# An antibody Fv against a BrnT family toxin

The starting design was an antibody Fv directed at a BrnT family toxin from the Microgenomates group.

Target sequence: MGGLDQFWQKQLVSIMGFDWNEANQTKNYFKHAVSWQEVEEIFANQPLLILPDQQHSKNEIRYYALGRTNQNKQLLIVFTIRQNLIRVISARNQNKKERQTYAKI

Starting design: VH: EVQLQQSGAELVKPGASVKLSCTASGFTFTSYFVHWVKQRPEKGLEWIGRISTGSGDTKYDPKFQDKATITADTSSNTAYLQLSSLTSEDTAVYYCAGRGIFGLLYWGQGTTLTVSS VL: DIQMTQSPASLSASVGETVTITCRASGNIYDNLAWYQQKQGKSPQLLVYNADGLLDGVPSRFSGSGSGTQYSLKINSLQPEDFGSYYCQHSYGDIVTFGGGTKLEIK

Computed backbone of the complex, before any changes:
Amino acid sequence: MGGLDQFWQKQLVSIMGFDWNEANQTKNYFKHAVSWQEVEEIFANQPLLILPDQQHSKNEIRYYALGRTNQNKQLLIVFTIRQNLIRVISARNQNKKERQTYAKI
Amino acid sequence: EVQLQQSGAELVKPGASVKLSCTASGFTFTSYFVHWVKQRPEKGLEWIGRISTGSGDTKYDPKFQDKATITADTSSNTAYLQLSSLTSEDTAVYYCAGRGIFGLLYWGQGTTLTVSS
Amino acid sequence: DIQMTQSPASLSASVGETVTITCRASGNIYDNLAWYQQKQGKSPQLLVYNADGLLDGVPSRFSGSGSGTQYSLKINSLQPEDFGSYYCQHSYGDIVTFGGGTKLEIK
């Protein structure tokens, strides 16, 4: 599992569940045709690549996840950790560069 | 601290069904993955399947597709494993486990099931 | 689906010895491999994630390594508390697969 150094892995190793609310549970479906169930699937499937999002980590550390759904749909997920839970910020299909990165892991 | 508490030992007759439970505490999750694992005496670990407690979505190892049914009750934070048409081959310890990002992180204490005439 | 072949099935060793347990996957698993320890009468515990990451609290005498289809767990200078069973594990396509296990016993 490349790209995530040991410091960041240690921050995530104890995280298990998701923090959904009404707003973020449906947002990505209407915007990107990605359901919240599909988002959860990428965290259950391998391979899964997680990287820190240096550009957006001012107040909270944000992460990118590259993964796949049960139907082999390849997603990029932006998330943070709140109260020891995965809080999804956005989810969409991978672009060409992201798919190339994901294929190498 | 996350804890998974499993129901007590079961002694059942062949042909019956049993429903084992796994109750999570120490958090307020809206959704997480619970996995079930079988371990026969002096044998290794066999994955049965898993459920998303939020969506109810399940996945099973093909060997258990016709044996096991996994359900969850979000109001009680409890996942269940139902085993049908029990035989002596179902005698085992059954574990539930919570999936972390990198593996099966939190494990219940196990439930011993004995199928005996 | 990916099959995991773990060897040896059993291993006898003395306190202070170094041992190595291996897992072979039937296809490339890209370092998506975990190791679990199970002490007699207890639940399994995650030791190693992502092939070489140690969970907090795991002694540094444990180390994971490997890539592609071959992975290893090395235990340097065995201690009495290290005896028990060890399992490798890979998940792919939402299916979890354990290796057959290695029972590590006192010689």
């Amino acid at each position: 599992m490349g790209g995530l150094d040991q410091f960041w892995q240690k921050q995530l190793v104890s995280i298990m569940g998701f923090d959904w609310n009404e707003a973020n549970q449906t947002k990505n479906y209407f915007k990107h045709a990605v359901s919240w169930q599909e988002v959860e699937e990428i965290f259950a499937n391998q391979p899964l690549l997680i990287l820190p999002d240096q550009q957006h980590s001012k107040n909270e550390i944000r992460y990118y996840a590259l993964g796949r759904t049960n139907q082999n749909k390849q997603l990029l997920i932006v998330f943070t950790i709140r109260q020891n839970l995965i809080r999804v910020i956005s989810a969409r299909n991978q672009n060409k560069k992201e798919r190339q990165t994901y294929a190498k892991i | 601290e996350v804890q998974l508490q499993q129901s007590g030992a079961e002694l059942v007759k062949p042909g019956a069904s049993v429903k084992l439970s796994c109750t999570a505490s120490g958090f307020t999750f809206t959704s997480y993955f619970v996995h079930w694992v079988k371990q026969r005496p002096e044998k290794g670990l066999e994955w049965i399947g898993r459920i998303s407690t939020g969506s109810g979505d399940t996945k099973y190892d093909p060997k258990f597709q016709d044996k096991a049914t996994i359900t969850a009750d979000t109001s009680s934070n409890t996942a269940y494993l139902q085993l049908s048409s029990l035989t002596s081959e179902d005698t085992a310890v059954y574990y539930c486990a919570g999936r972390g990002i990198f593996g099966l992180l939190y494990w219940g204490q196990g439930t011993t099931l004995t199928v005996s005439s | 689906d990916i099959q995991m072949t773990q060897s040896p099935a059993s291993l006898s060793a003395s306190v202070g010895e170094t041992v190595t347990i291996t897992c072979r996957a039937s296809g490339n698993i890209y370092d998506n491999l975990a190791w679990y320890q199970q002490k007699q009468g207890k639940s399994p515990q995650l030791l190693v994630y992502n092939a070489d990451g140690l969970l907090d609290g795991v002694p540094s005498r444990f180390s994971g390594s490997g890539s592609g289809t071959q992975y290893s767990l090395k235990i340097n200078s065995l201690q009495p508390e290290d005896f028990g069973s060890y399992y490798c594990q890979h998940s792919y396509g939402d299916i979890v697969t354990f290796g057959g296990g290695t029972k590590l016993e006192i010689k």

Every structure and outcome here came from a structural model, so they are plausible predictions that no experiment has checked. Numbering runs sequentially along each chain. Binder residues are marked heavy or light, and all others belong to the target.

The heavy chain made most of the interface. CDR-H1 lay along the target's M16 to F18 loop, CDR-H2 faced the helix carrying E40 and A44, and CDR-H3 paired with the backbone of I15 while resting heavy F102 on Q9, L12 and V13. The light chain reached both that early helix and the region around Q46 and R68.

## CDR-H3 and the surrounding loops

The first variant, heavy F102Y in CDR-H3, was predicted to be tolerated, with no real change in binding. Tyrosine covered Q9, L12 and V13 as phenylalanine had, although heavy I101 lost its packing on I15. The hydroxyl apparently added little, and the starting design remained the baseline.

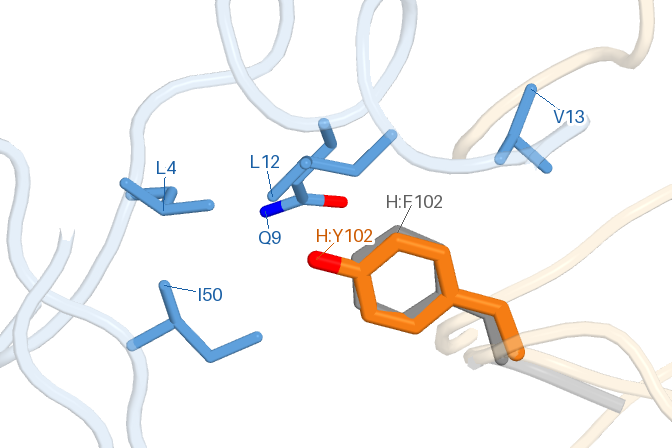
Heavy F102Y is shown with target Q9, L12 and V13, the old side chain in gray, the new one in orange and the target residues in blue. Only one of the repeated predictions is pictured each time, with dashes for its possible hydrogen bonds; the discussion ignores those that don't recur across predictions.

The next variant combined heavy G100A and F102Y with light N32L in CDR-L1, and predicted affinity rose. Heavy G100 had only grazed I15 and M16, whereas alanine packed against S14. Heavy Y102 and light L32 kept their predecessors' partners, the early helix and Q46 respectively. Nearby, light D94 traded hydrogen bonds to N45 and N70 for a salt bridge with R68, and light D52 gained a hydrogen bond to Q6. Since the tyrosine alone had been neutral, the gain probably involved one or both of the other mutations. All three entered the baseline.

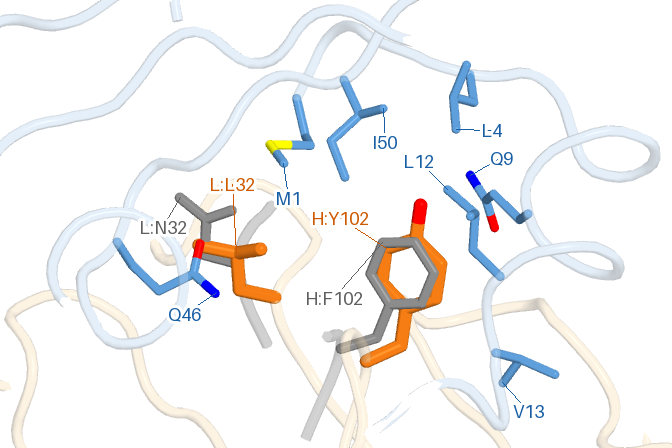
Heavy F102Y and light N32L are shown with target Q9, L12, V13 and Q46.

Heavy S55R in CDR-H2, with light Y49Q in the framework and light D52E in CDR-L2, was predicted to be severely damaging. Heavy S55 had touched W36 and Q37, light Y49 had covered Q9 and V13, and light D52 had hydrogen-bonded to Q6. The model could not place this variant reliably, so the cause remained unresolved, and the baseline stood.

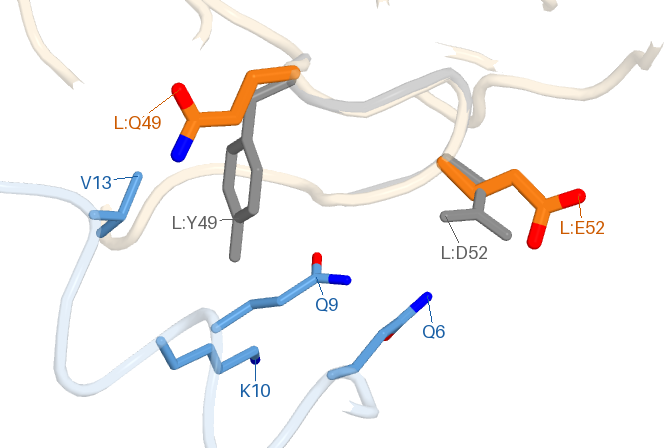
Light Y49Q and D52E are laid onto the earlier design's pose, beside target Q6, Q9, K10 and V13.

Heavy Y32L in CDR-H1 made predicted affinity fall sharply and was dropped. The tyrosine had rested against M16, and no dependable pose emerged with leucine. Methionine packs well on aromatic faces, so a branched side chain may have been a poor substitute, or the ring may have supported the loop's shape.

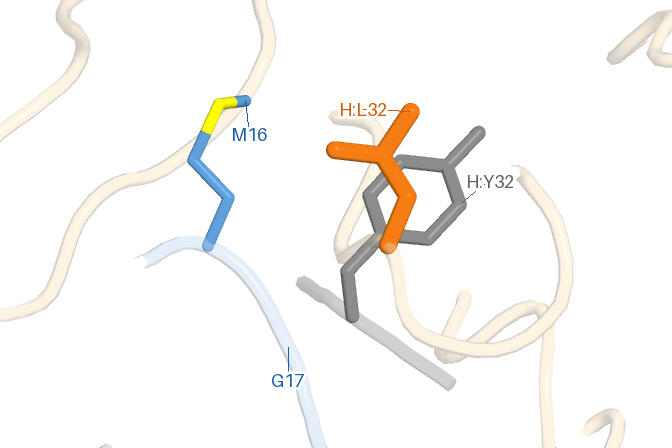
Heavy Y32L is shown with target M16 and G17.

Back in CDR-H3, heavy Y102Q was predicted to weaken binding greatly. It removed the ring spanning Q9, L12 and V13, and left the binding geometry uncertain. Because phenylalanine and tyrosine had both served, this patch seemed to need a broad aromatic surface that a flexible amide could not supply. The tyrosine stayed.

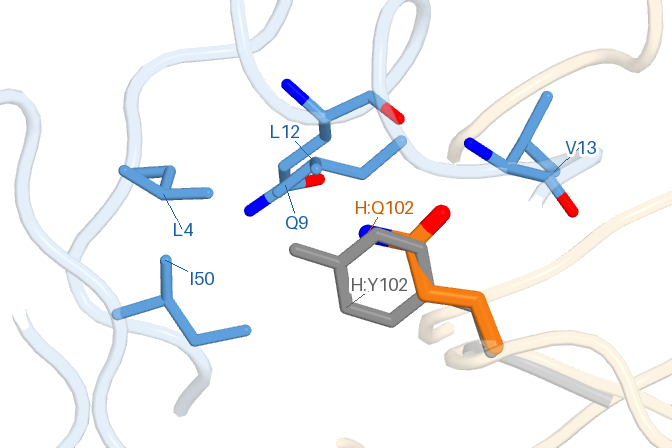
Heavy Y102Q is shown with target Q9, L12 and V13.

## Around target M16 and E40

Heavy Y106R, at the end of CDR-H3, was predicted to be advantageous and joined the baseline. Arginine gave up the tyrosine's hydrogen bond to the S14 backbone but still lay against M16, and heavy V2 and L105 now packed there too. Closer enclosure of the methionine may have explained the gain, since the new charge formed no salt bridge with the target.

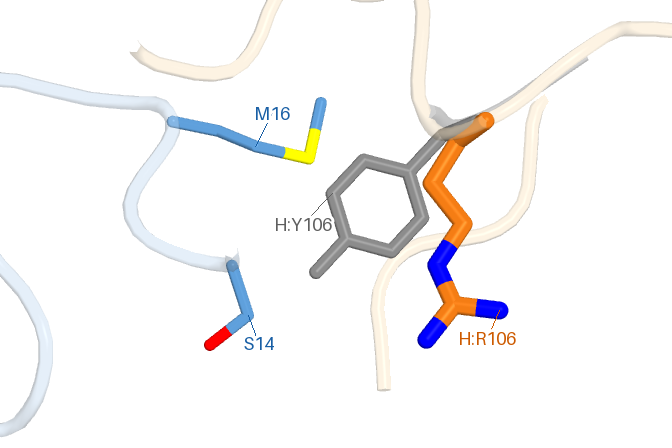
Heavy Y106R is shown with target S14 and M16.

With heavy S52I in CDR-H2, predicted affinity rose again. Serine had hydrogen-bonded to E40, while isoleucine packed against E40 and A44. Some packing disappeared elsewhere, including heavy Y32 on M16 and heavy F33 on E40. A glutamate has a nonpolar stem, and covering that stem and the neighbouring alanine plausibly outweighed these losses. The isoleucine was carried forward.

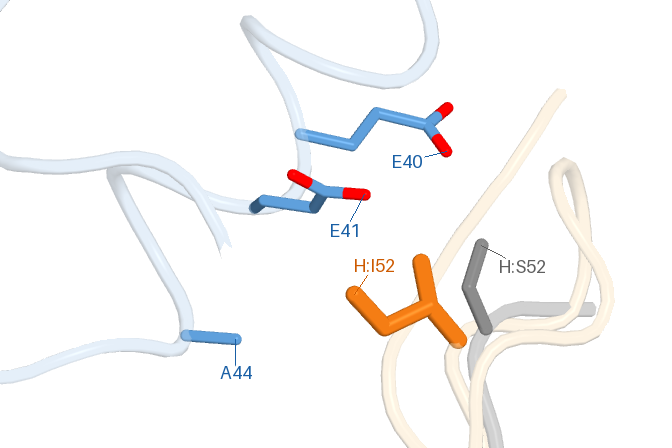
Heavy S52I is shown with target E40, E41 and A44.

The reversion heavy R106Y left predicted affinity essentially unchanged. Tyrosine also lay against M16, though heavy L105 lost that contact and heavy S31 stopped packing on F18. Arginine's earlier advantage therefore seemed to depend on its surroundings. It remained in the baseline.

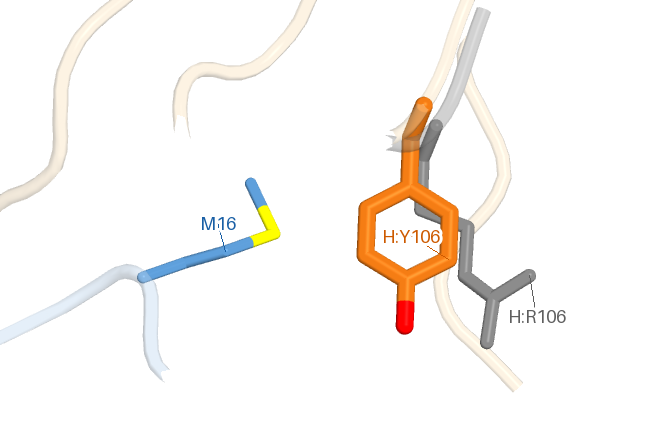
Heavy R106Y is shown with target M16.

## The light chain and CDR-H2

Light N50V in CDR-L2, paired with light G93R in CDR-L3, was predicted to weaken binding. Valine replaced a hydrogen bond to Q9 with simple packing, while arginine, like the glycine before it, hardly reached Q46. Either the lost polar partner or the lost glycine flexibility could have been responsible. Neither mutation was kept.

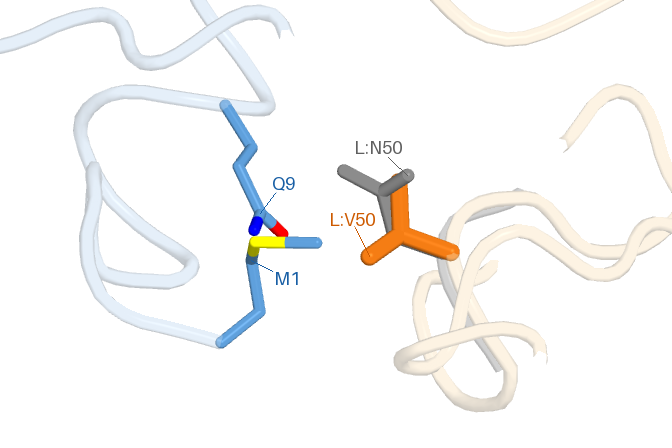
Light N50V is shown with target M1 and Q9.

Predicted affinity fell steeply for heavy G54E with heavy R106F. The glycine had sat at the fringe of W36 and E40, and the arginine against M16, but the variant had no trustworthy pose. Since an aromatic ring had been tolerated at heavy 106, suspicion fell on the glutamate, which might have repelled E40 or strained the CDR-H2 turn. The baseline was unchanged.

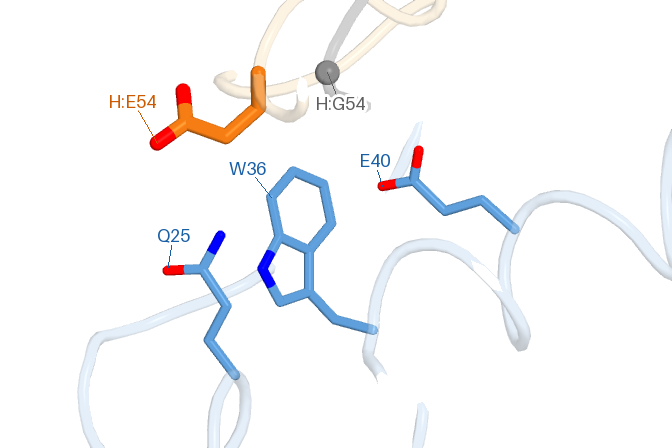
Heavy G54E is shown with target Q25, W36 and E40.

Heavy S55T with light Y49F was predicted to be damaging and was set aside. Threonine added packing on W36 but lost a backbone-mediated hydrogen bond with E40, while phenylalanine extended its position's contact from V13 to Q9 and K10. Meanwhile, heavy T30 lost its hydrogen bonds to the F18 and W20 backbone. Broader packing evidently did not guarantee a better prediction.

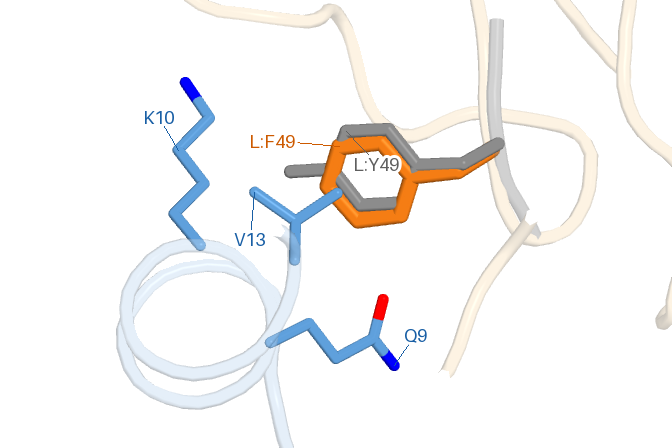
Light Y49F is shown with target Q9, K10 and V13.

A variant carrying heavy I52M, heavy K59D and light Y49L was predicted to weaken binding drastically. In the baseline, these positions had respectively packed on E40 and A44, hydrogen-bonded to N45, and touched V13. An added carboxylate near an acidic helix may have hurt, as might losing the light-chain ring, but there was no reliable pose to distinguish these ideas. All three were discarded.

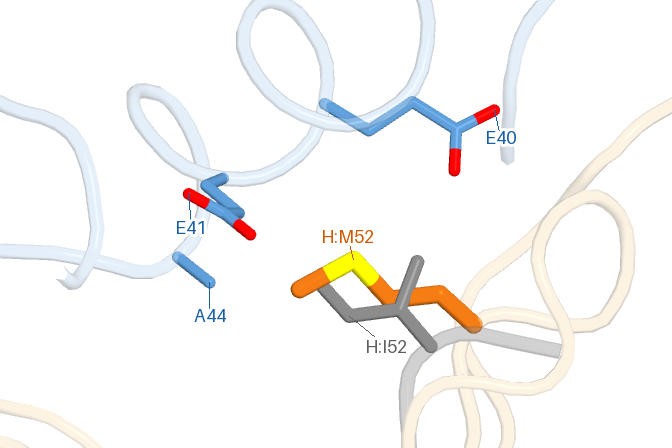
Heavy I52M is shown with target E40, E41 and A44.

Heavy G54V and D57W, both in CDR-H2, brought a large fall in predicted affinity. Valine made firmer contact with W36. Tryptophan packed on A44 and N70, removing a negative charge near E41 but also a hydrogen bond to N70. Farther away, heavy F29 came off M16, G17 and L85, suggesting that the added bulk disturbed how CDR-H1 sat. The baseline held.

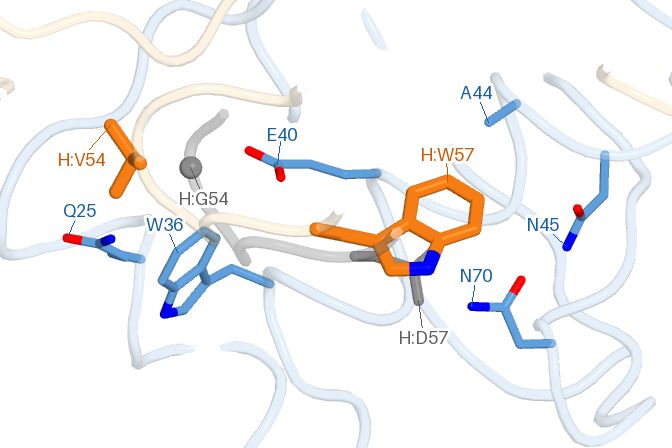
Heavy D57W and G54V are shown with target W36, E40, A44 and N70.

## The heavy loops along target I15 to W20

Heavy R50Y in CDR-H2 with heavy I101V in CDR-H3 was predicted to be strongly damaging. Tyrosine packed on A44, which arginine had only brushed, while heavy D57 lost its hydrogen bond to N70. The shorter valine kept the backbone pairing with I15 but no longer reached L12. Either loss could have contributed, and neither mutation went forward.

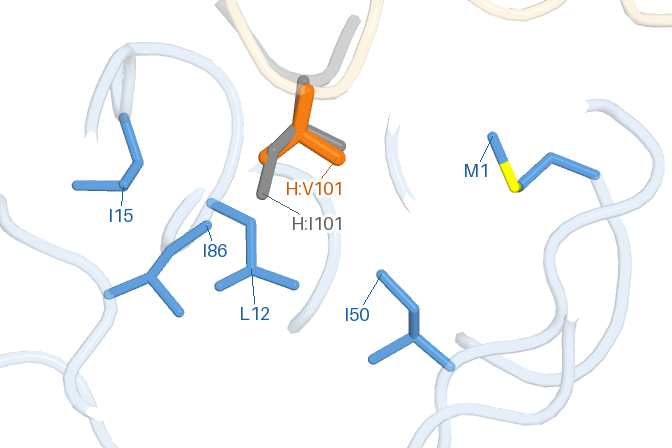
Heavy I101V is shown with target L12, I15, I50 and I86.

Heavy T30S in CDR-H1 with heavy R99G in CDR-H3 was predicted to strengthen binding. Both positions surrendered hydrogen bonds to the target's backbone, threonine's to F18 and W20 and arginine's to F43, and their replacements scarcely touched the target. However, new main-chain hydrogen bonds joined heavy F33 to M16 and heavy A100 to I15, and heavy S55 gained a hydrogen bond to E40. The smaller residues may have let the loops settle against the target's backbone, though their separate contributions were unknown. Both were kept.

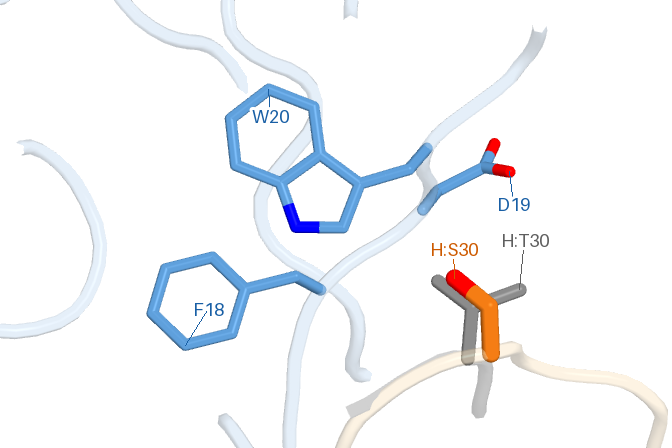
Heavy T30S is shown with target F18, D19 and W20.

For heavy Y102N with light G53S in CDR-L2, predicted affinity fell. Asparagine hydrogen-bonded to the Q9 backbone and touched V13, but lost the ring's packing on Q9 and L12. Serine found no lasting partner where glycine had skimmed Q6. The light chain gained hydrogen bonds with Q46, while the salt bridge from light D56 to K10 disappeared. The result fitted an aromatic preference at heavy 102 without isolating it, and the baseline was retained.

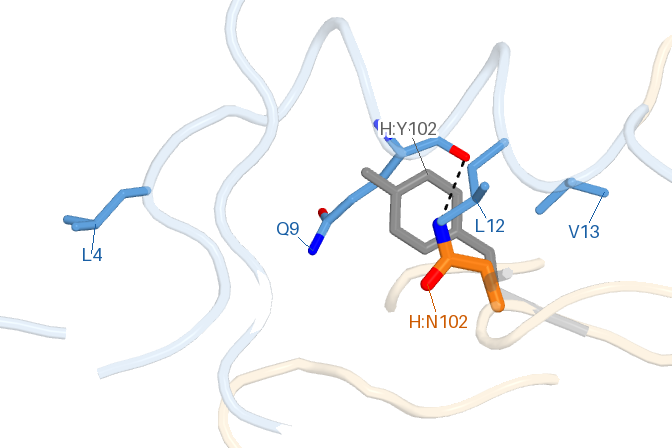
Heavy Y102N is shown with target Q9, L12 and V13.

## The whole interface

The best design carried heavy T30S, S52I, R99G, G100A, F102Y and Y106R, plus light N32L. Its predicted affinity was far above that of the starting design, and its interface was modelled with confidence.

Final design: VH: EVQLQQSGAELVKPGASVKLSCTASGFTFSSYFVHWVKQRPEKGLEWIGRIITGSGDTKYDPKFQDKATITADTSSNTAYLQLSSLTSEDTAVYYCAGGAIYGLLRWGQGTTLTVSS VL: DIQMTQSPASLSASVGETVTITCRASGNIYDLLAWYQQKQGKSPQLLVYNADGLLDGVPSRFSGSGSGTQYSLKINSLQPEDFGSYYCQHSYGDIVTFGGGTKLEIK

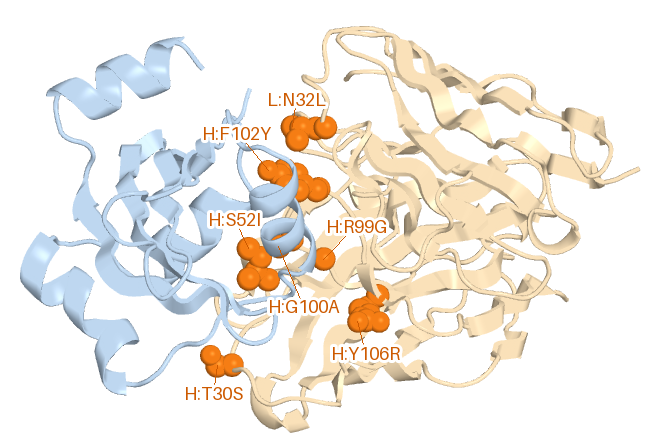
The final complex is shown with the target in pale blue, the binder in pale orange and the side chains that differ from the start as orange spheres.

The predictions favored a binder that paired with the target's backbone at I15, M16 and F18, through heavy A100, F33 and S31, with small residues at heavy 30, 99 and 100, although these were only tested in combinations. They favored an aromatic ring at heavy 102 over Q9, L12 and V13, isoleucine at heavy 52 against E40, and arginine or tyrosine at heavy 106 against M16. Polar contacts completed the rim, with light N50 meeting Q9, heavy K59 meeting N45, and light D56 and D94 pairing with K10 and R68.

The clearest things to avoid were leucine at heavy 32 and glutamine at heavy 102. Combined mutations also cautioned against replacing heavy G54 or light Y49, shortening heavy I101, and adding bulk to CDR-H2 at the expense of CDR-H1's hold on the target.